# Side-chain replacements in a nanobody against a DUF1801 protein

The target is a DUF1801 domain-containing protein from Maritimibacter: MAGKAETDDMKALAQRLVAIIHAALPDATLGQKWNAPSFAVAGRDLITLNLPPKGGQVRVIFHRGAKAKDTDTGARLIDEPEGRLTWPSDQRAIACFKLGEDIDGDWLSRVCQNWVRAAALG

The starting nanobody, numbered sequentially like the target, is: QVQLVESGGGLVQPGGRLRLSCAASGFTFPILLMQWYRQSPGTERELVAAIFLDTGKTDYGDSVKGRFTISRDNAKTTVYLEMNSLKPEDTATYYCSAFSNFQFYWGRGTQVTVSS

A model of the two together, with the target as the first chain:
């Protein structure tokens, strides 16, 4: 059922998320990597959006690129006290957004800004 | 029948100028962003310039900053790339791209050749 939510509605949600991230990160360049929108700061791709094939949600993927050293010790790259991020590893985090849910734009903006700042320090 | 049509390419001497145009038509969702990319044989496609159609905010690749200017005419759904102080290394196929409805669309490209 969620996988048959209108593809156009999912793309519209994703485009709203792109606009929020763009506004939060005025120094980032929006480009594309492997046919996905990707925000880069100082030449490093740090935030990528993804529509999974099963649908149902848009993923905002926070990362440091393929060459950055990563671990899974629990020392997460940023503090995110509301617990909304999923952490596949210490330096890779995912925020999920579904149709019909309000987008917490202030939260997303803060996470984007904190991520970019933390990624720049290491 | 979404279309992006580039025009204005050609042969020019070093130090010259060209103006590229990209006209968009057939879009059913608003276009958030339009971009120029370029590619030379044997290289990866690189971002040249970008403009957000709602705000007018622009971004440029480092190699063209200060020489190229992207601008928009929203009434015609058209963006322009004004290229000044052209160098042989600017020789490439220039592609227009639009981001709409979470999808990138591409034009067929226009050739710019800068030869001494």

Every structure and binding outcome here comes from computed predictions, not measurements.

## Asparagine 101 to aspartate, phenylalanine 102 to leucine

In the binder's CDR3, Asn101 touches the target's Lys11, Phe102 rests against its Lys11, Ala14, Pro37, Leu49 and Leu51, and both backbones hydrogen-bond to its Gln15. With these replacements, would predicted binding get stronger?

No, it would weaken greatly, so the starting design remains the current lead. No reliable pose emerges. Leucine may underfill the ring's mostly nonpolar site, though the added charge could also be responsible.

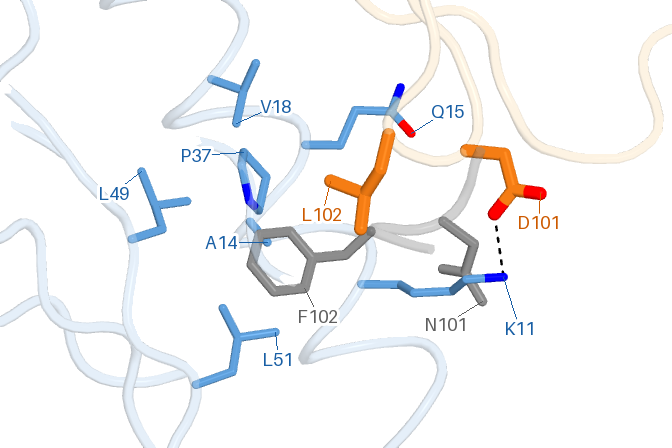
Phenylalanine 102 to leucine and asparagine 101 to aspartate, with old side chains gray, new ones orange and target residues, including Lys11, Gln15 and Leu51, blue. Each close-up shows one of several predicted models, with close polar atoms joined by dashes; only those that persist from model to model count as bonds in the text.

## Serine 100 to tyrosine

Ser100, in CDR3, only grazes the target's Gln15. Is tyrosine here deleterious to predicted binding?

No, it is advantageous, and this mutant becomes the current lead. Tyrosine also just grazes Gln15, so its own contacts do not explain the gain. The effect may be indirect: the binder's Asp54 gains a hydrogen bond to the target's His22 and Phe102 reaches the target's Val18, while some other packing is lost.

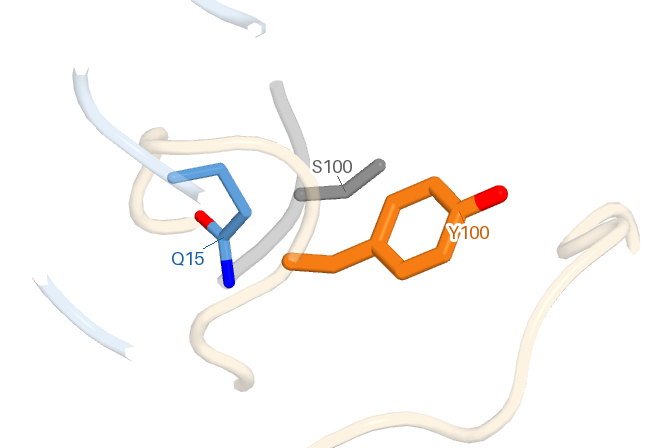
Serine 100 to tyrosine beside the target's Gln15.

## Leucine 32 to valine, threonine 55 to isoleucine, phenylalanine 102 to leucine

Leu32 in CDR1 now leans on the target's His22, Thr55 in CDR2 has no lasting contact, and Phe102 covers the patch around the target's Pro37 and Leu51. Is this mutant predicted to bind more tightly or more loosely than the current lead?

Far more loosely, with no trustworthy pose, and it is dropped. Both mutants carrying Leu102 fare badly, which suggests the ring matters, although neither isolates it.

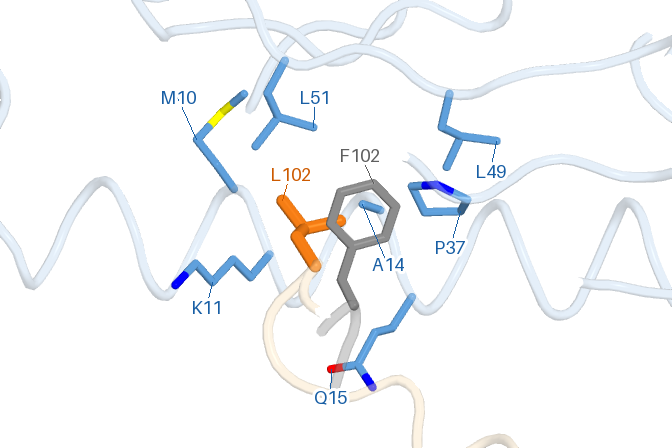
Phenylalanine 102 to leucine near the target's Ala14, Pro37, Leu49 and Leu51.

## Proline 30 to valine, phenylalanine 52 to tryptophan

Pro30 in CDR1 makes no steady contact, while Phe52 in CDR2 lies against the target's His22 and Leu30. Would these replacements strengthen modelled binding?

Yes, and both are carried forward. Val30 brushes the target's Gln15, and Trp52 extends the old ring's contacts to the target's Val18 and Phe39. Wider nonpolar coverage may help, but so might freeing the loop from proline.

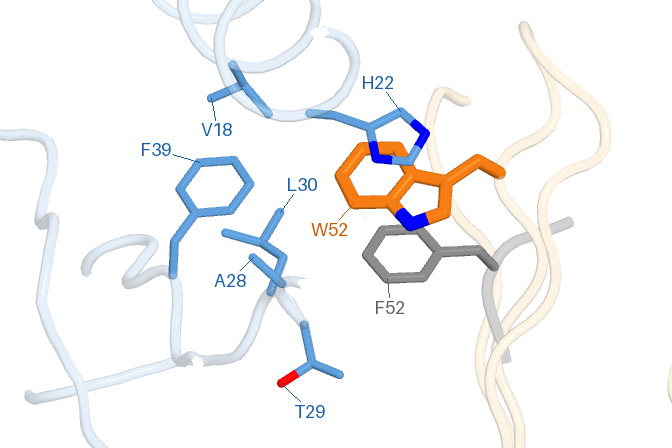
Phenylalanine 52 to tryptophan among the target's Val18, His22, Leu30 and Phe39.

## Leucine 32 to tryptophan, tryptophan 52 to leucine, lysine 57 to arginine

Leu32 touches the target's Gln15 and Val18, and Trp52 holds its new patch. Lys57, in CDR2, meets the target's His22 and Pro26, hydrogen-bonding to the latter's backbone. Is this combination harmful to predicted binding?

No, it helps, giving a new current lead in a shifted pose. Trp32 spans the target's Lys11, Gln15 and Val18, Leu52 keeps only Val18, and Arg57 hydrogen-bonds to His22. Moving bulk from CDR2 to CDR1 may seat the binder better against this helix, though no single replacement can claim the credit.

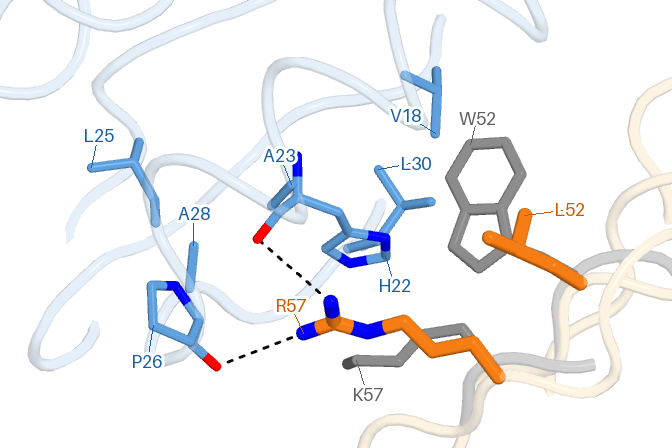
Lysine 57 to arginine and tryptophan 52 to leucine near the target's Val18, His22 and Pro26, with the old binder laid onto the new pose.

## Leucine 33 to asparagine, phenylalanine 99 to leucine

Leu33 in CDR1 contacts the target's Leu30 and Pro37, and Phe99 in CDR3 contacts its Pro37 and Leu51. Should we expect tighter or looser binding?

The prediction is much looser, without a dependable pose, so the current lead stays. A polar amide and a smaller side chain probably cover this hydrophobic surface poorly.

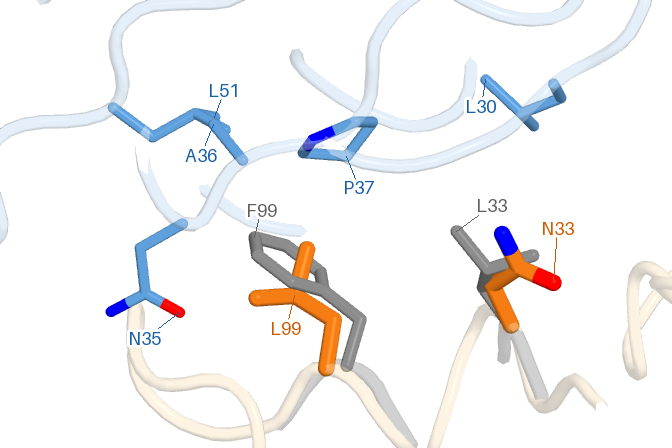
Phenylalanine 99 to leucine and leucine 33 to asparagine, laid onto the earlier pose near the target's Leu30, Pro37 and Leu51.

## Valine 30 to glutamate, tryptophan 32 to leucine, tyrosine 100 to serine

Val30 skims the target's Lys11, Trp32 lies along its Lys11, Gln15 and Val18, and Tyr100 has no persistent contact. If the binder carried these replacements, would computed binding strengthen?

No, it would weaken sharply, and none is kept. No convincing pose is found. Losing tryptophan's broad face is a plausible cause, but the other replacements may contribute.

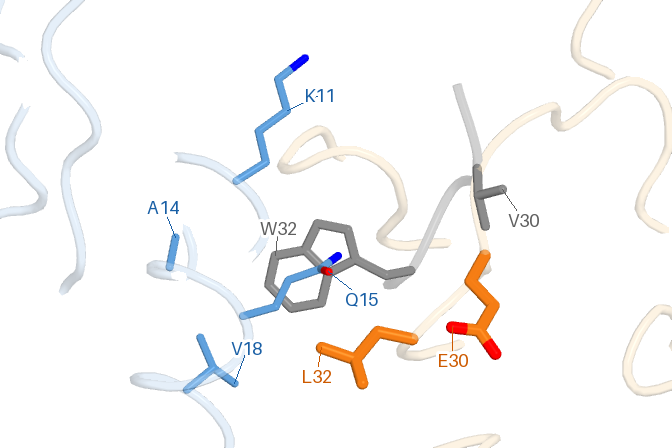
Tryptophan 32 to leucine and valine 30 to glutamate near the target's Lys11, Ala14, Gln15 and Val18.

## Glutamine 35 to tyrosine

The binder's Gln35, in CDR1, hydrogen-bonds to the target's Gln32 and to the backbone of its Leu30 and Gly31. Is tyrosine deleterious to predicted binding?

Yes, severely, and glutamine stays. Tyrosine packs against Gly31 and Gln32 but retains only the hydrogen bond to Gly31. A compact amide, with separate donor and acceptor groups, apparently suits this exposed backbone better than a hydroxyl on a bulky ring.

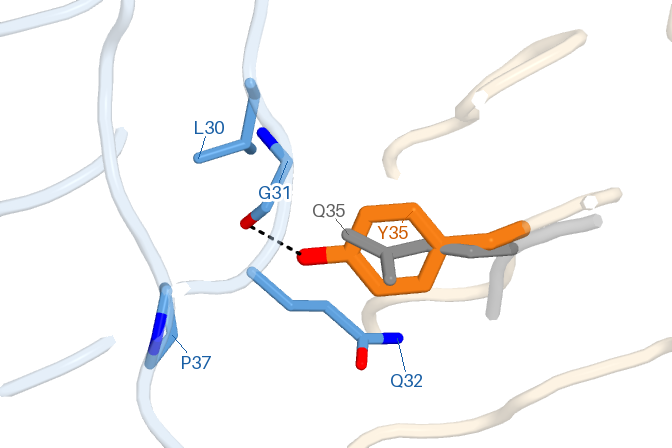
Glutamine 35 to tyrosine beside the target's Leu30, Gly31 and Gln32.

## Aspartate 59 to proline

Asp59, in CDR2, touches the target's Thr29 and hydrogen-bonds to its His22 and its Leu30 backbone. Does the model have this mutant binding more tightly or more loosely?

Much more loosely, so it is discarded. Its pose is uncertain. Proline's side chain cannot make those hydrogen bonds, and its ring may also distort the binder's backbone.

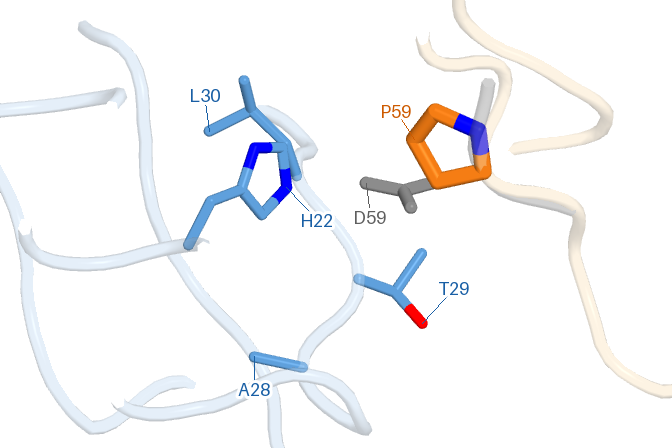
Aspartate 59 to proline, laid onto the earlier pose near the target's His22, Thr29 and Leu30.

## Arginine 57 to lysine, phenylalanine 102 to tyrosine, phenylalanine 104 to threonine

Arg57 hydrogen-bonds to the target's His22, and Phe102 now meets its Thr7, Met10, Leu51 and Pro53. Phe104, also in CDR3, covers the target's Gln32 and Asn35 through Pro37. Would these replacements improve predicted binding?

No, it would fall steeply, leaving the current lead unchanged. No pose is credible. Threonine probably cannot cover what Phe104 does, though the three effects cannot be separated.

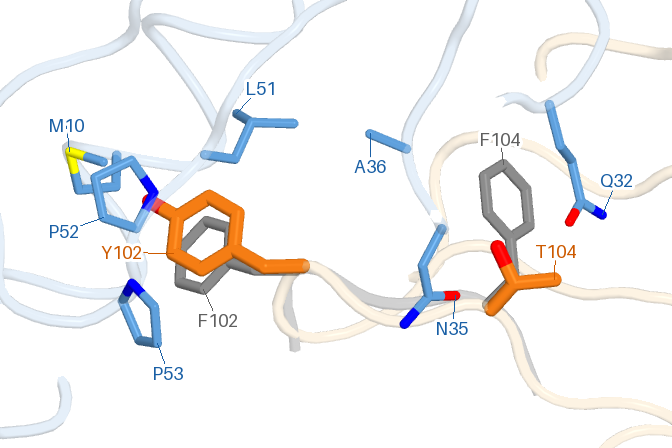
Phenylalanine 102 to tyrosine and phenylalanine 104 to threonine, laid onto the earlier pose near the target's Gln32, Asn35, Leu51 and Pro53.

## Valine 30 to aspartate, asparagine 101 to glycine

Val30 just reaches the target's Lys11, and Asn101 no longer holds any steady contact. Is this pair detrimental to modelled binding?

No, it is beneficial, and the mutant becomes the current lead. Asp30 sits near the target's Asp8, normally an unfavorable pairing of like charges, and Gly101 merely brushes the target's Leu51. Neither contact explains the gain. The loops may settle better, since the binder's Phe29 gains a backbone hydrogen bond to the target's Lys11, and Leu52 reaches the target's Leu30.

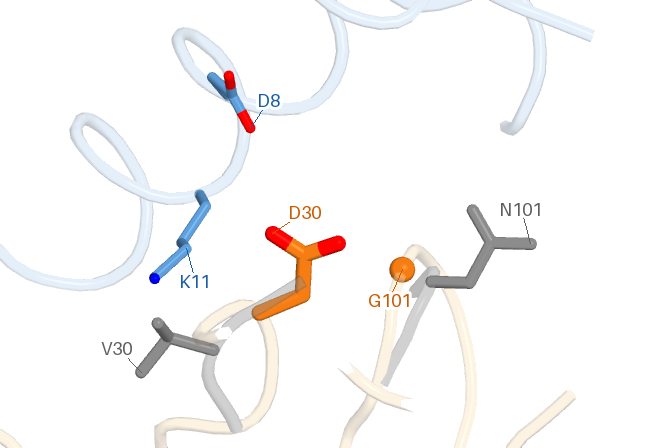
Valine 30 to aspartate and asparagine 101 to glycine, with the target's Asp8 and Lys11.

## Aspartate 54 to serine, aspartate 59 to asparagine

In CDR2, Asp54 hydrogen-bonds to the target's Gln15, and Asp59 to its His22 and Leu30 backbone. Is the neutral pair predicted to bind more tightly or more loosely?

Far more loosely, and both aspartates stay. Their hydrogen bonds survive the replacements, but the binder's Phe29 and Trp32 lose hold of the target's Lys11. Negative charge may matter here, since a carboxylate often accepts stronger hydrogen bonds than a neutral group.

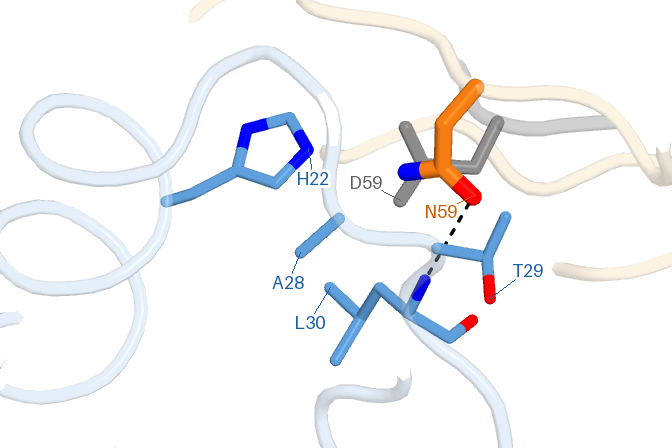
Aspartate 59 to asparagine near the target's His22, Thr29 and Leu30.

## Phenylalanine 29 to serine

Phe29, in CDR1, contacts the target's Lys11 through a backbone hydrogen bond. With serine here, would predicted binding get stronger?

No, it would stay about the same, and the current lead is retained. Serine makes the same backbone bond, so the ring seems to add little at this interface.

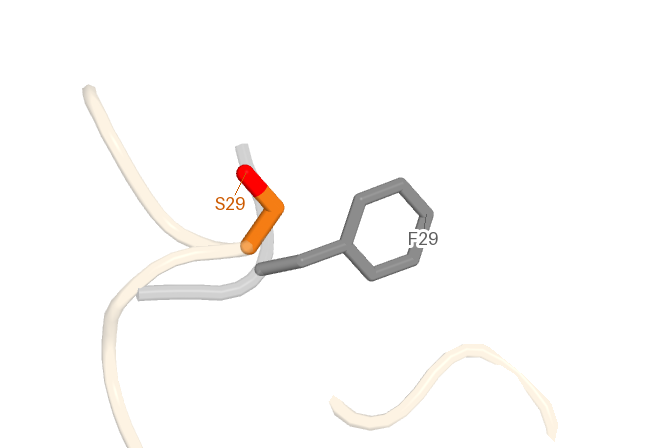
Phenylalanine 29 to serine, with no target residue close enough to be drawn.

## Arginine 57 to tyrosine, phenylalanine 99 to leucine

Arg57 rests on the target's His22, while Phe99 bridges its Pro37 and Leu51. Do these replacements hurt computed binding?

Yes, badly, and neither is kept. Tyr57 touches and hydrogen-bonds to His22, but Leu99 loses Leu51. The shortened reach is a likely cause, consistent with the earlier Leu99 mutant, although that replacement is never tested alone.

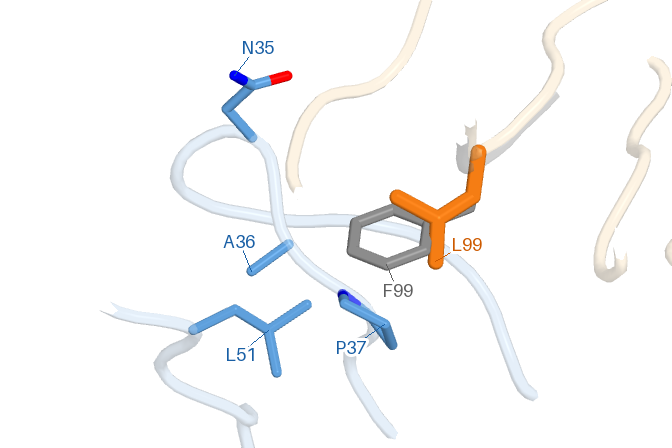
Phenylalanine 99 to leucine near the target's Pro37 and Leu51.

## Phenylalanine 104 to valine

Phe104 spreads across the target's Gln32, Asn35, Ala36 and Pro37, with a backbone hydrogen bond to Asn35. Is valine expected to make binding tighter or looser?

Much looser in the prediction, so phenylalanine stays. Valine touches only Asn35 and loses the hydrogen bond, while the binder's Phe99 slips off the target's Leu51. The ring probably both covers this surface and positions its neighbor.

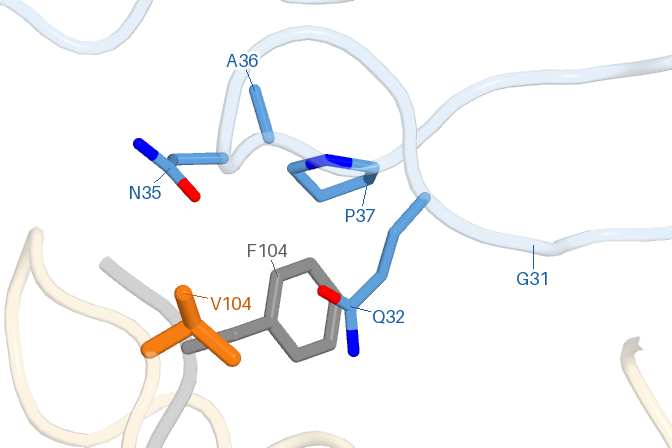
Phenylalanine 104 to valine beside the target's Gln32, Asn35, Ala36 and Pro37.

## Leucine 33 to glutamate

Leu33 nestles against the target's Leu30 and Pro37. Would glutamate strengthen predicted binding?

No, it would weaken it drastically, and leucine stays. No reliable pose forms. Burying a charge against nonpolar side chains is costly, and the earlier asparagine mutant also fits a need for hydrophobicity here.

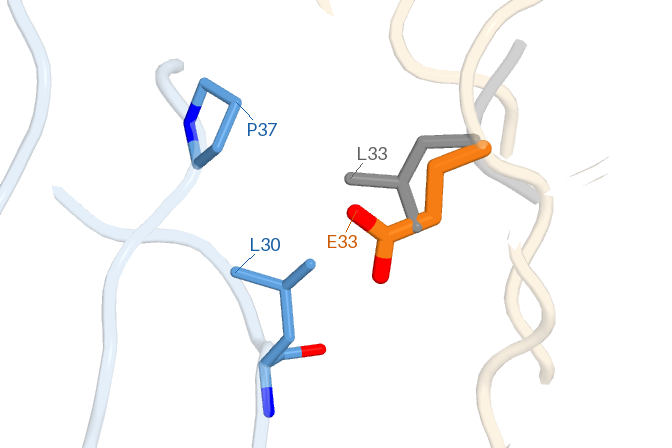
Leucine 33 to glutamate, laid onto the earlier pose by the target's Leu30 and Pro37.

## Glutamine 35 to tyrosine, aspartate 59 to arginine

The binder's Gln35 and Asp59 both hydrogen-bond to the target's Leu30 backbone, with Gln35 also engaging its Gly31 and Gln32, and Asp59 its His22. Is replacing both deleterious to predicted binding?

Yes, strongly, and the mutant is set aside with its pose unresolved. Tyr35 is already damaging alone, so arginine's share is unknown, though a long positive side chain seems a poor substitute for a short carboxylate.

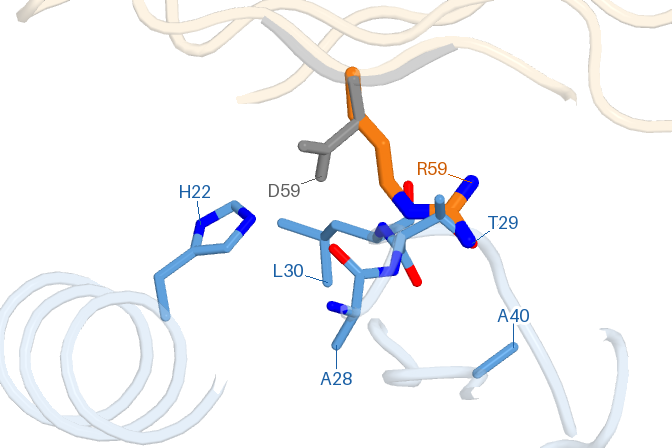
Aspartate 59 to arginine, laid onto the earlier pose near the target's His22, Thr29 and Leu30.

## What this target wants from a binder

The best design carries Asp30, Trp32, Leu52, Arg57, Tyr100 and Gly101. It has a confidently modelled interface and is predicted to bind far better than the starting nanobody: QVQLVESGGGLVQPGGRLRLSCAASGFTFDIWLMQWYRQSPGTERELVAAILLDTGRTDYGDSVKGRFTISRDNAKTTVYLEMNSLKPEDTATYYCSAFYGFQFYWGRGTQVTVSS

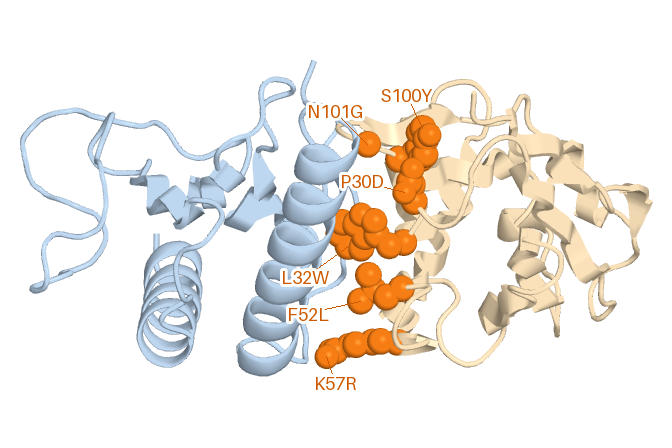
The final complex, with the target pale blue, the binder pale orange and side chains that differ from the start as orange spheres.

The predictions favor a hydrophobic center, with the binder's Leu33 on the target's Leu30 and Pro37, and aromatic rings at binder positions 99, 102 and 104 covering the target's Pro37, Leu51 and their surroundings. The evidence is most direct at 33 and 104, which are tested alone. The binder's Trp32 and Leu52 add packing on the target's helix around Val18, though they arrive together with Arg57, which rests against the target's His22.

The favored polar contacts come from the binder's Gln35, bonding along the target's Leu30 to Gln32, and from its Asp54 and Asp59, facing the target's Gln15 and His22. Binder position 29 tolerates serine, while Tyr100 seems to help indirectly.

The predictions argue against shrinking the CDR3 rings, putting polar groups at 33, replacing Gln35 with a bulky ring, introducing proline at 59, or neutralizing both of those CDR2 aspartates.